# Designing a nanobody against a DUF4019 domain-containing protein

Target, a DUF4019 domain-containing protein: MALLAAACGVKENMELAGQEVESFHSQYDKQDYPAIWRTTSREFRKVTTEKDFERLLVAIRTKLGAVKSSEQSGWQANTNNGVSTVVINTKTSFEKGDGIETFTFVKEGEGLKLLGYNINSDALIYN

Starting nanobody, numbered sequentially along the chain: QVQLVETGGGLVQAGGSLRLSCATSGFSGVPFRMGWYRQAPGKERELVASIDILGIIKYADSVKGRFTISRDNAKNTISLEMNSLKPDDTAVYYCNIAKGMGPGSDNWGQGTQVTVSS

Modelled complex:
Amino acid sequence: MALLAAACGVKENMELAGQEVESFHSQYDKQDYPAIWRTTSREFRKVTTEKDFERLLVAIRTKLGAVKSSEQSGWQANTNNGVSTVVINTKTSFEKGDGIETFTFVKEGEGLKLLGYNINSDALIYN
Amino acid sequence: QVQLVETGGGLVQAGGSLRLSCATSGFSGVPFRMGWYRQAPGKERELVASIDILGIIKYADSVKGRFTISRDNAKNTISLEMNSLKPDDTAVYYCNIAKGMGPGSDNWGQGTQVTVSS
């Protein structure tokens, strides 16, 4: 029972994380950066201001354009001291180039909040 | 594995100049932020200068007009030109790269000592 319940919890969090990635890309495409900011975790906000977050997303959007397609290329789920996190990697095609994105989510209450984001793309250097 | 290696530290007389360099490797794409921090004995690490992904440069007030940060993407290096050095600039200087946003995004070099004698 305990092992099965833990596996169901991980699967549920993985499904929620996938939905959050799709929502992130949708809001990014609309350039609705305040909506993305509202999905950030408490710990994210301790080290990142809304102004800096939105400015960096504007820069990415300017250099790469909108998302054309994205596929999950990896994941990791972990629970330490009652804190659940999920990491999702994506291979994402943008209008102006490709990138590997890494999303980190933390469980806050019943939902997942953004704990970390990075993107590796040569197009960010050369555009 | 991200690697950051600082060079260029040393002992210099007040009023003198030094140029720090940071060789970066082990990542692809462009960092969200890169820069130089310093830490004097008994003090907290503090920002000296940074460049973000938009190319916006920030300097600590204490170094404005004296220090210049620069980036060379072709050589994967960032540099700090330090002029008109003061004894208060004595510290270990660290190169920093933030690959993303959120906790744990920072990567640090080992540091290089800068000592400014009066």

All structures and outcomes here are computed predictions, not measurements.

## 1. A98R

Binder Ala98, in CDR3, makes no steady contact with the target. With arginine there, the variant ranks about the same, so the starting design remains the current lead. Arg98 only grazes target Val47 and Asp52, and binder Phe32 loses its packing against target Tyr117.

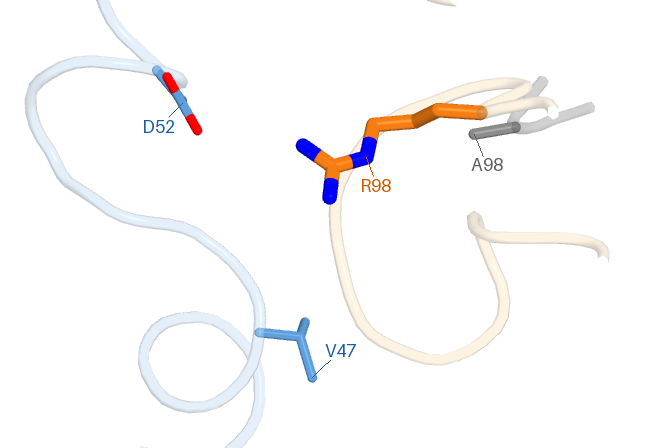
A98R near target Val47 and Asp52, with the old side chain in gray, the new one in orange and target residues in blue. Only one of the repeated predictions is pictured each time, with dashes for its possible hydrogen bonds; the discussion ignores those that don't recur across predictions.

## 2. M101R

Binder Met101, in CDR3, packs against target Phe44, Phe53, Leu56, Leu57 and Tyr117, and forms a backbone-to-backbone hydrogen bond with Tyr117. The variant ranks far lower and is dropped. It yields no reliable binding pose, probably because burying a charge among these aromatic and aliphatic side chains is costly.

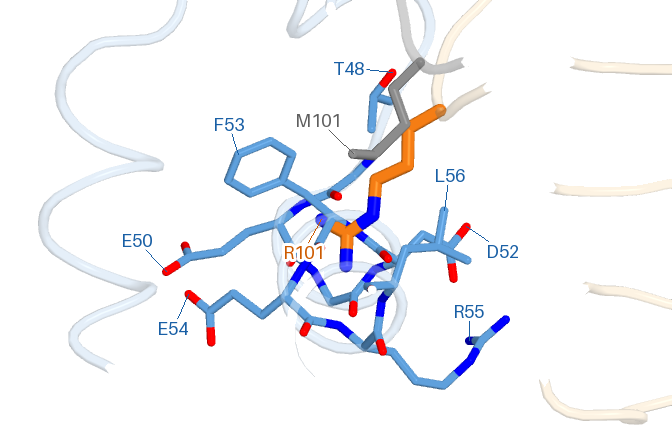
M101R laid onto the earlier design's pose, with target residues Thr48 through Leu56.

## 3. V30I

In CDR1, binder Val30 rests against target Leu124 and Ile125. Isoleucine leaves predicted binding essentially unchanged, and valine stays. Ile30 touches the same pair, so its extra carbon appears to add nothing useful.

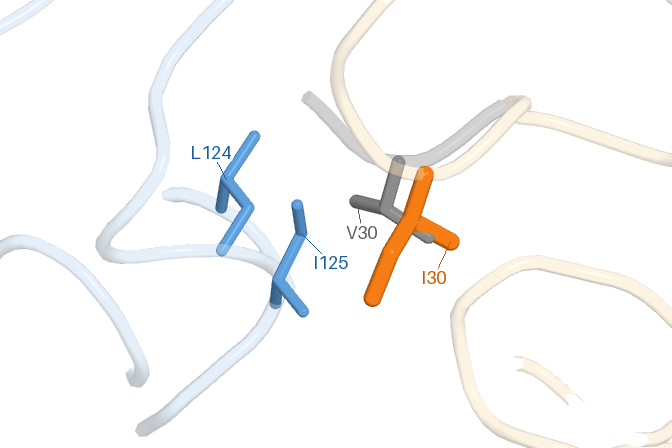
V30I beside target Leu124 and Ile125.

## 4. G29D and D52S

Binder Gly29 brushes target Asn120, Ser121 and Ile125, while binder Asp52, in CDR2, forms a salt bridge with target Arg55. The variant underperforms in silico and is set aside. Asp29 packs against and hydrogen-bonds to target Asn120, but Ser52 merely skims target Leu56, and binder Val30 loses target Leu124. The lost salt bridge may outweigh the new bond, though neither edit is tested alone.

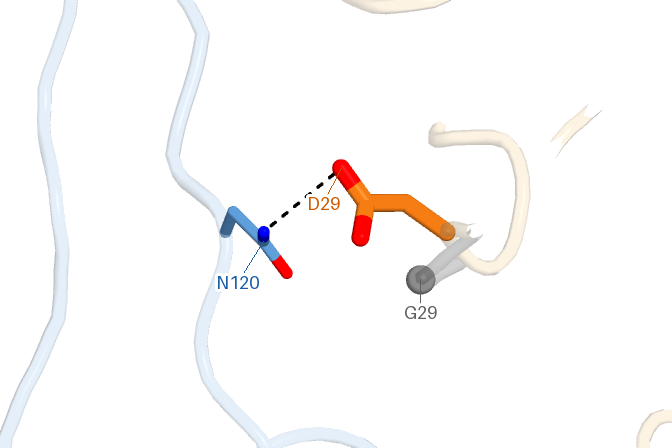
G29D near target Asn120, with the old binder laid onto the new pose.

## 5. S28A and I53G

Binder Ser28 lightly touches target Asn120, and binder Ile53 packs against target Leu124. Predicted affinity is lower, so neither edit is kept. Ala28 retains the light contact, whereas Gly53 has no steady partner. Removing the hydrophobic CDR2 side chain is the likelier cause, although the pairing leaves that unproven.

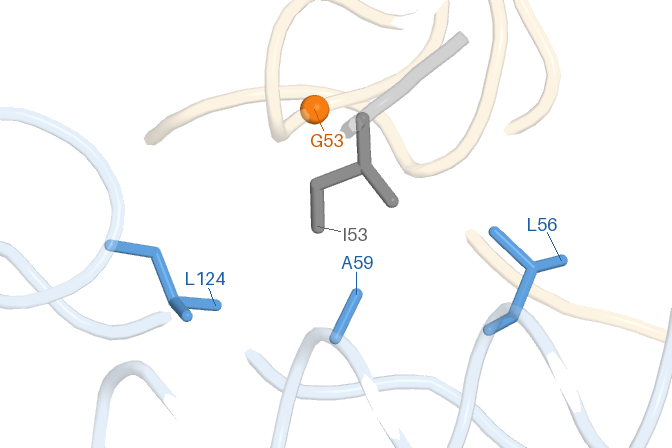
I53G with target Leu56, Ala59 and Leu124.

## 6. G100P

Binder Gly100 sits just before Met101, in faint contact with target Tyr117 and Asn118. The proline variant ranks far worse and is discarded. No dependable pose emerges. Proline restricts the backbone and lacks an amide hydrogen, either of which could keep CDR3 from lying along the target strand.

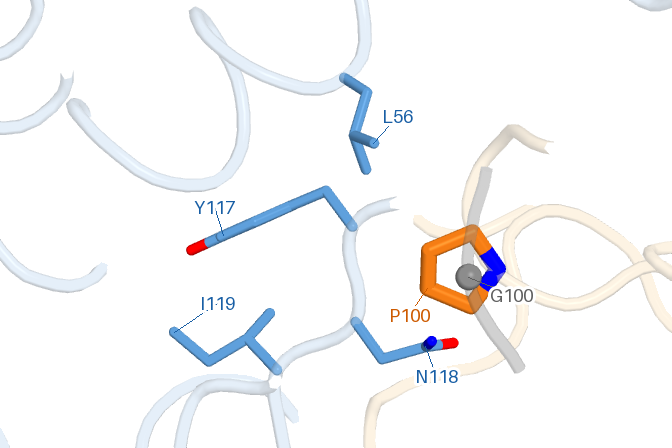
G100P with target Leu56, Tyr117, Asn118 and Ile119.

## 7. G102D

On the other side of Met101, binder Gly102 grazes target Phe44, Val47, Thr48, Leu115 and Gly116. Predicted binding is far weaker with aspartate, and glycine stays. The complex cannot be modelled with confidence. This close, largely nonpolar setting probably offers neither room for the side chain nor a partner for its charge.

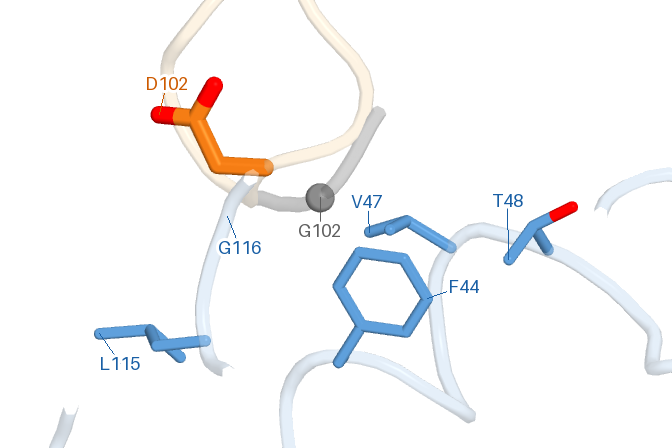
G102D among target Phe44, Val47, Thr48, Leu115 and Gly116.

## 8. F32L and K99I

Binder Phe32 packs against target Leu56, Ile60, Tyr117 and Ile119, while binder Lys99 only brushes target Asn118. This variant outperforms the current lead in silico and replaces it.

Leu32 keeps only target Leu56 and Ile60, and Ile99 still just brushes Asn118. The gains appear in CDR2, where binder Ile53 adds packing against target Ala59 and Ile60, and binder Leu54 against target Thr62. A smaller residue at 32 may let CDR2 settle onto that helix, but the two edits' contributions cannot be separated.

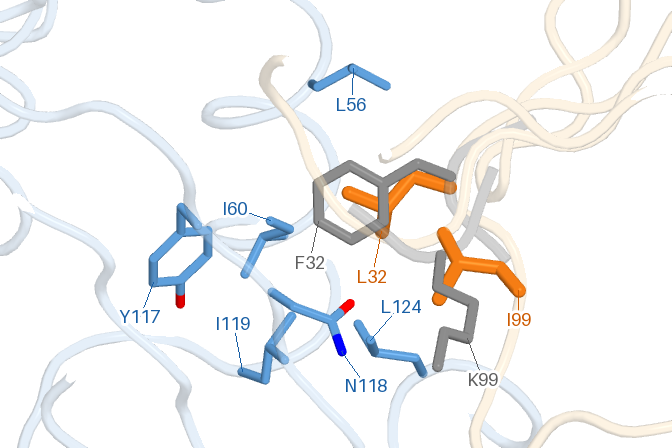
F32L and K99I with target Leu56, Ile60, Tyr117 through Ile119, and Leu124.

## 9. V30T

Binder Val30 offers a purely nonpolar side chain to target Leu124 and Ile125. With threonine, the variant ranks higher and becomes the current lead.

Thr30 preserves that packing and adds hydrogen bonds to target Asn120 and the backbone of Ser121, plus a backbone-to-backbone bond with Ile119. Threonine is shaped like valine but carries a hydroxyl, which likely suits this boundary between a polar loop and a hydrophobic patch. The gain comes despite binder Gly100 losing a backbone hydrogen bond to target Asn118.

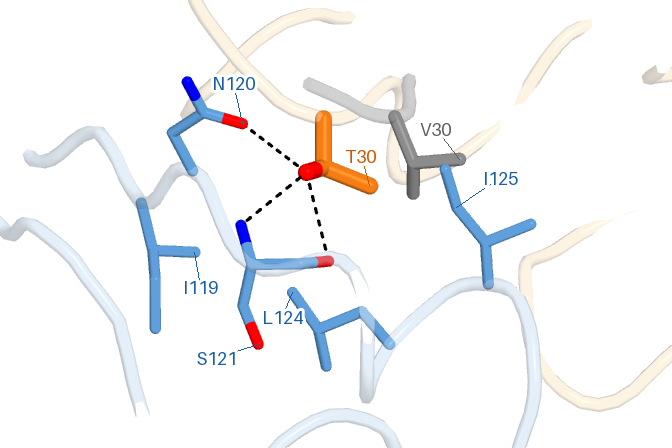
V30T with target Ile119, Asn120, Ser121, Leu124 and Ile125.

## 10. A98R

The first edit returns in a design carrying V30T, F32L and K99I, where binder Ala98 still has no steady partner. Predicted affinity is higher, and the edit joins the current lead.

Arg98 now forms a salt bridge with target Asp52, as does binder Arg33. The intervening edits may have positioned the loops so that both arginines can reach the carboxylate. An edit that is neutral in one background can help in another.

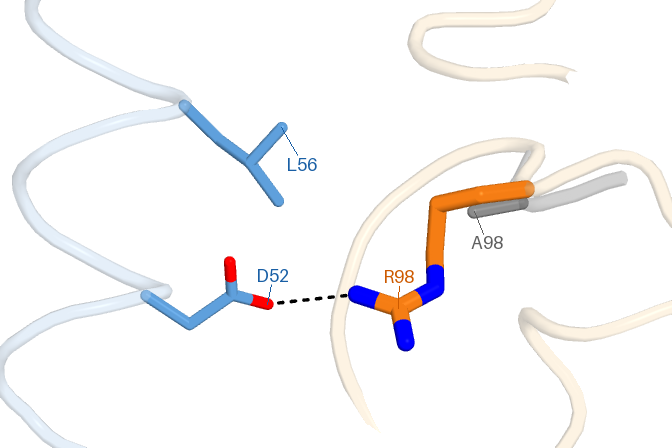
A98R with target Asp52 and Leu56.

## 11. T30H

Binder Thr30 hydrogen-bonds with target Ile119, Asn120 and Ser121 and packs against Leu124 and Ile125. Histidine ranks worse, so threonine stays. His30 bonds to target Asp122 and keeps Ile125, but gives up the other contacts, and binder Ser28 loses its backbone hydrogen bond to target Asn118. The ring is probably too bulky to reproduce threonine's close fit.

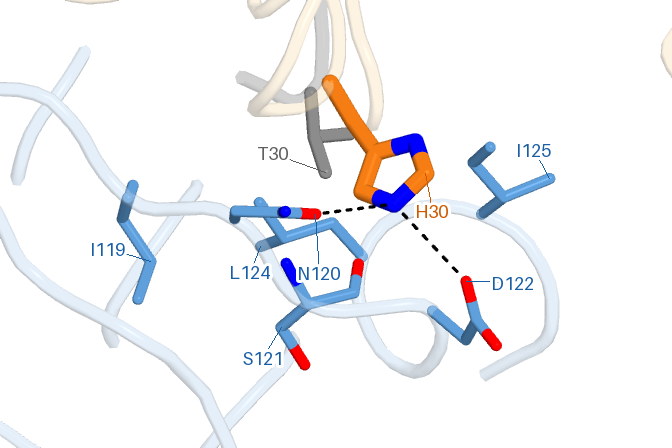
T30H with target Ile119 through Asp122, Leu124 and Ile125.

## 12. G100W and M101W

Binder Gly100 skims target Tyr117 and Asn118, while binder Met101 occupies the hydrophobic cluster around target Phe44, Phe53 and Leu56. The variant underperforms by a wide margin in silico and is dropped. It has no trustworthy pose. Two large, rigid rings may overcrowd the site, though either edit could be responsible.

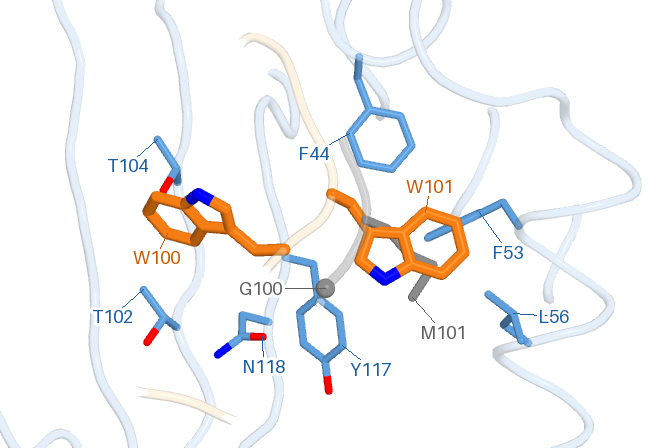
G100W and M101W with target residues including Phe44, Phe53, Leu56, Tyr117 and Asn118.

## 13. R33F and P103L

Binder Arg33 makes a salt bridge with target Asp52, and binder Pro103 packs against target Glu43, Val47 and Leu115. Together the edits rank far lower, and neither is kept.

Phe33 finds no steady contact. Leu103 packs against target Leu115 and pairs with its backbone, but loses Glu43 and Val47. Elsewhere, binder Ile53 loses target Ala59 and Ile60, and binder Ser28 switches its backbone bond from target Asn118 to Asn120. New contacts from binder Leu32 to target Leu56 and binder Gly102 to target Thr48 apparently cannot offset the lost salt bridge and packing. Either edit may drive the drop.

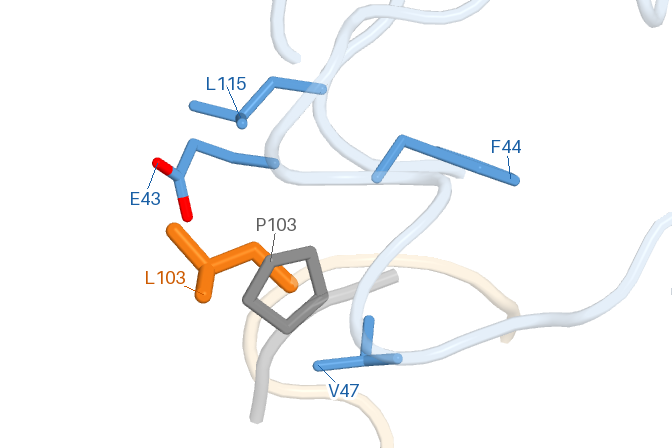
P103L with target Glu43, Phe44, Val47 and Leu115.

## 14. S28R

Binder Ser28 hydrogen-bonds through its backbone to target Asn118. The variant ranks about level with the current lead, which stays in place. Arg28 makes the same bond and adds nothing, suggesting that the side chain matters little here.

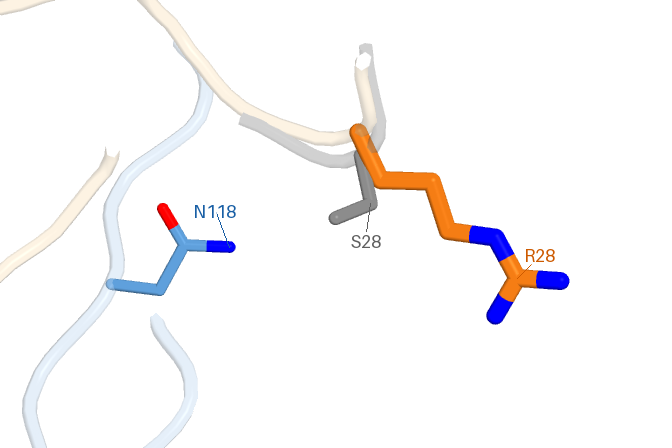
S28R beside target Asn118.

## 15. R98Q and G100R

Binder Arg98 pairs with target Asp52, while binder Gly100 lightly contacts target Tyr117 and Asn118. Predicted binding is weaker, and both edits are discarded.

Gln98 only grazes target Asp52 and Leu56. Arg100 packs against target Asn118, so this position can hold a side chain, but binder Ser28 loses its bond to that residue. Losing the salt bridge plausibly contributes, though the edits are not isolated.

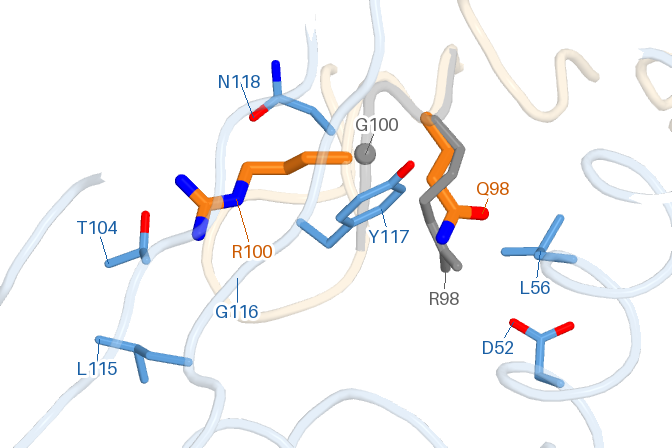
R98Q and G100R with target residues including Asp52, Leu56, Tyr117 and Asn118.

## 16. L54F

In CDR2, binder Leu54 packs against target Ala59, Thr62 and Lys63. Phenylalanine ranks far worse and is not adopted. Phe54 keeps Ala59 and Thr62 but loses Lys63. A flat ring may fit this helix less well, though the contacts alone do not explain so large a drop.

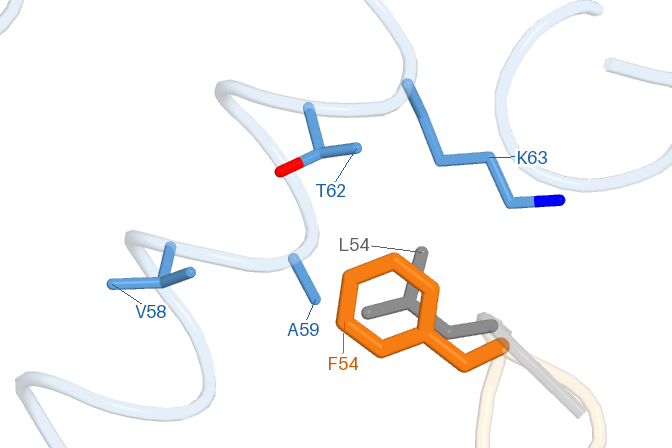
L54F with target Val58, Ala59, Thr62 and Lys63.

## The final design

The best design is the variant from trial 10, carrying V30T, F32L, A98R and K99I. It ranks far higher than the starting nanobody, and its interface is predicted with confidence.

Final sequence: QVQLVETGGGLVQAGGSLRLSCATSGFSGTPLRMGWYRQAPGKERELVASIDILGIIKYADSVKGRFTISRDNAKNTISLEMNSLKPDDTAVYYCNIRIGMGPGSDNWGQGTQVTVSS

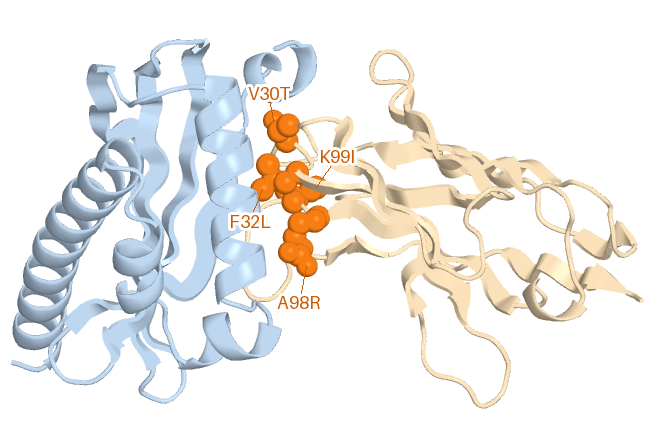
The final complex, with the target in pale blue, the binder in pale orange and side chains that differ from the start as orange spheres.

## What this target wants from a binder

The predictions favor a flexible, nonpolar methionine at binder position 101, lodged among target Phe44, Phe53, Leu56, Leu57 and Tyr117. Around it they favor glycines at 100 and 102, and Pro103 against target Glu43, Val47 and Leu115.

At binder position 30, they favor a small, branched side chain with a hydroxyl: threonine bonds to the target's Asn120–Ser121 loop while packing against Leu124 and Ile125. Aliphatic binder residues Leu32, Ile53 and Leu54 cover the target helix from Ala59 to Lys63, although Leu32 is tested only alongside Ile99. Arginines at binder positions 33 and 98 complement target Asp52. Position 28 contributes through its backbone and accepts serine or arginine.

The predictions disfavor arginine at binder position 101, aspartate at 102, proline at 100, paired tryptophans at 100 and 101, histidine at 30 and phenylalanine at 54. Variants that remove a salt bridge from binder Arg33, Asp52 or Arg98, or strip the Ile53 side chain, also rank lower, though each carries a second edit.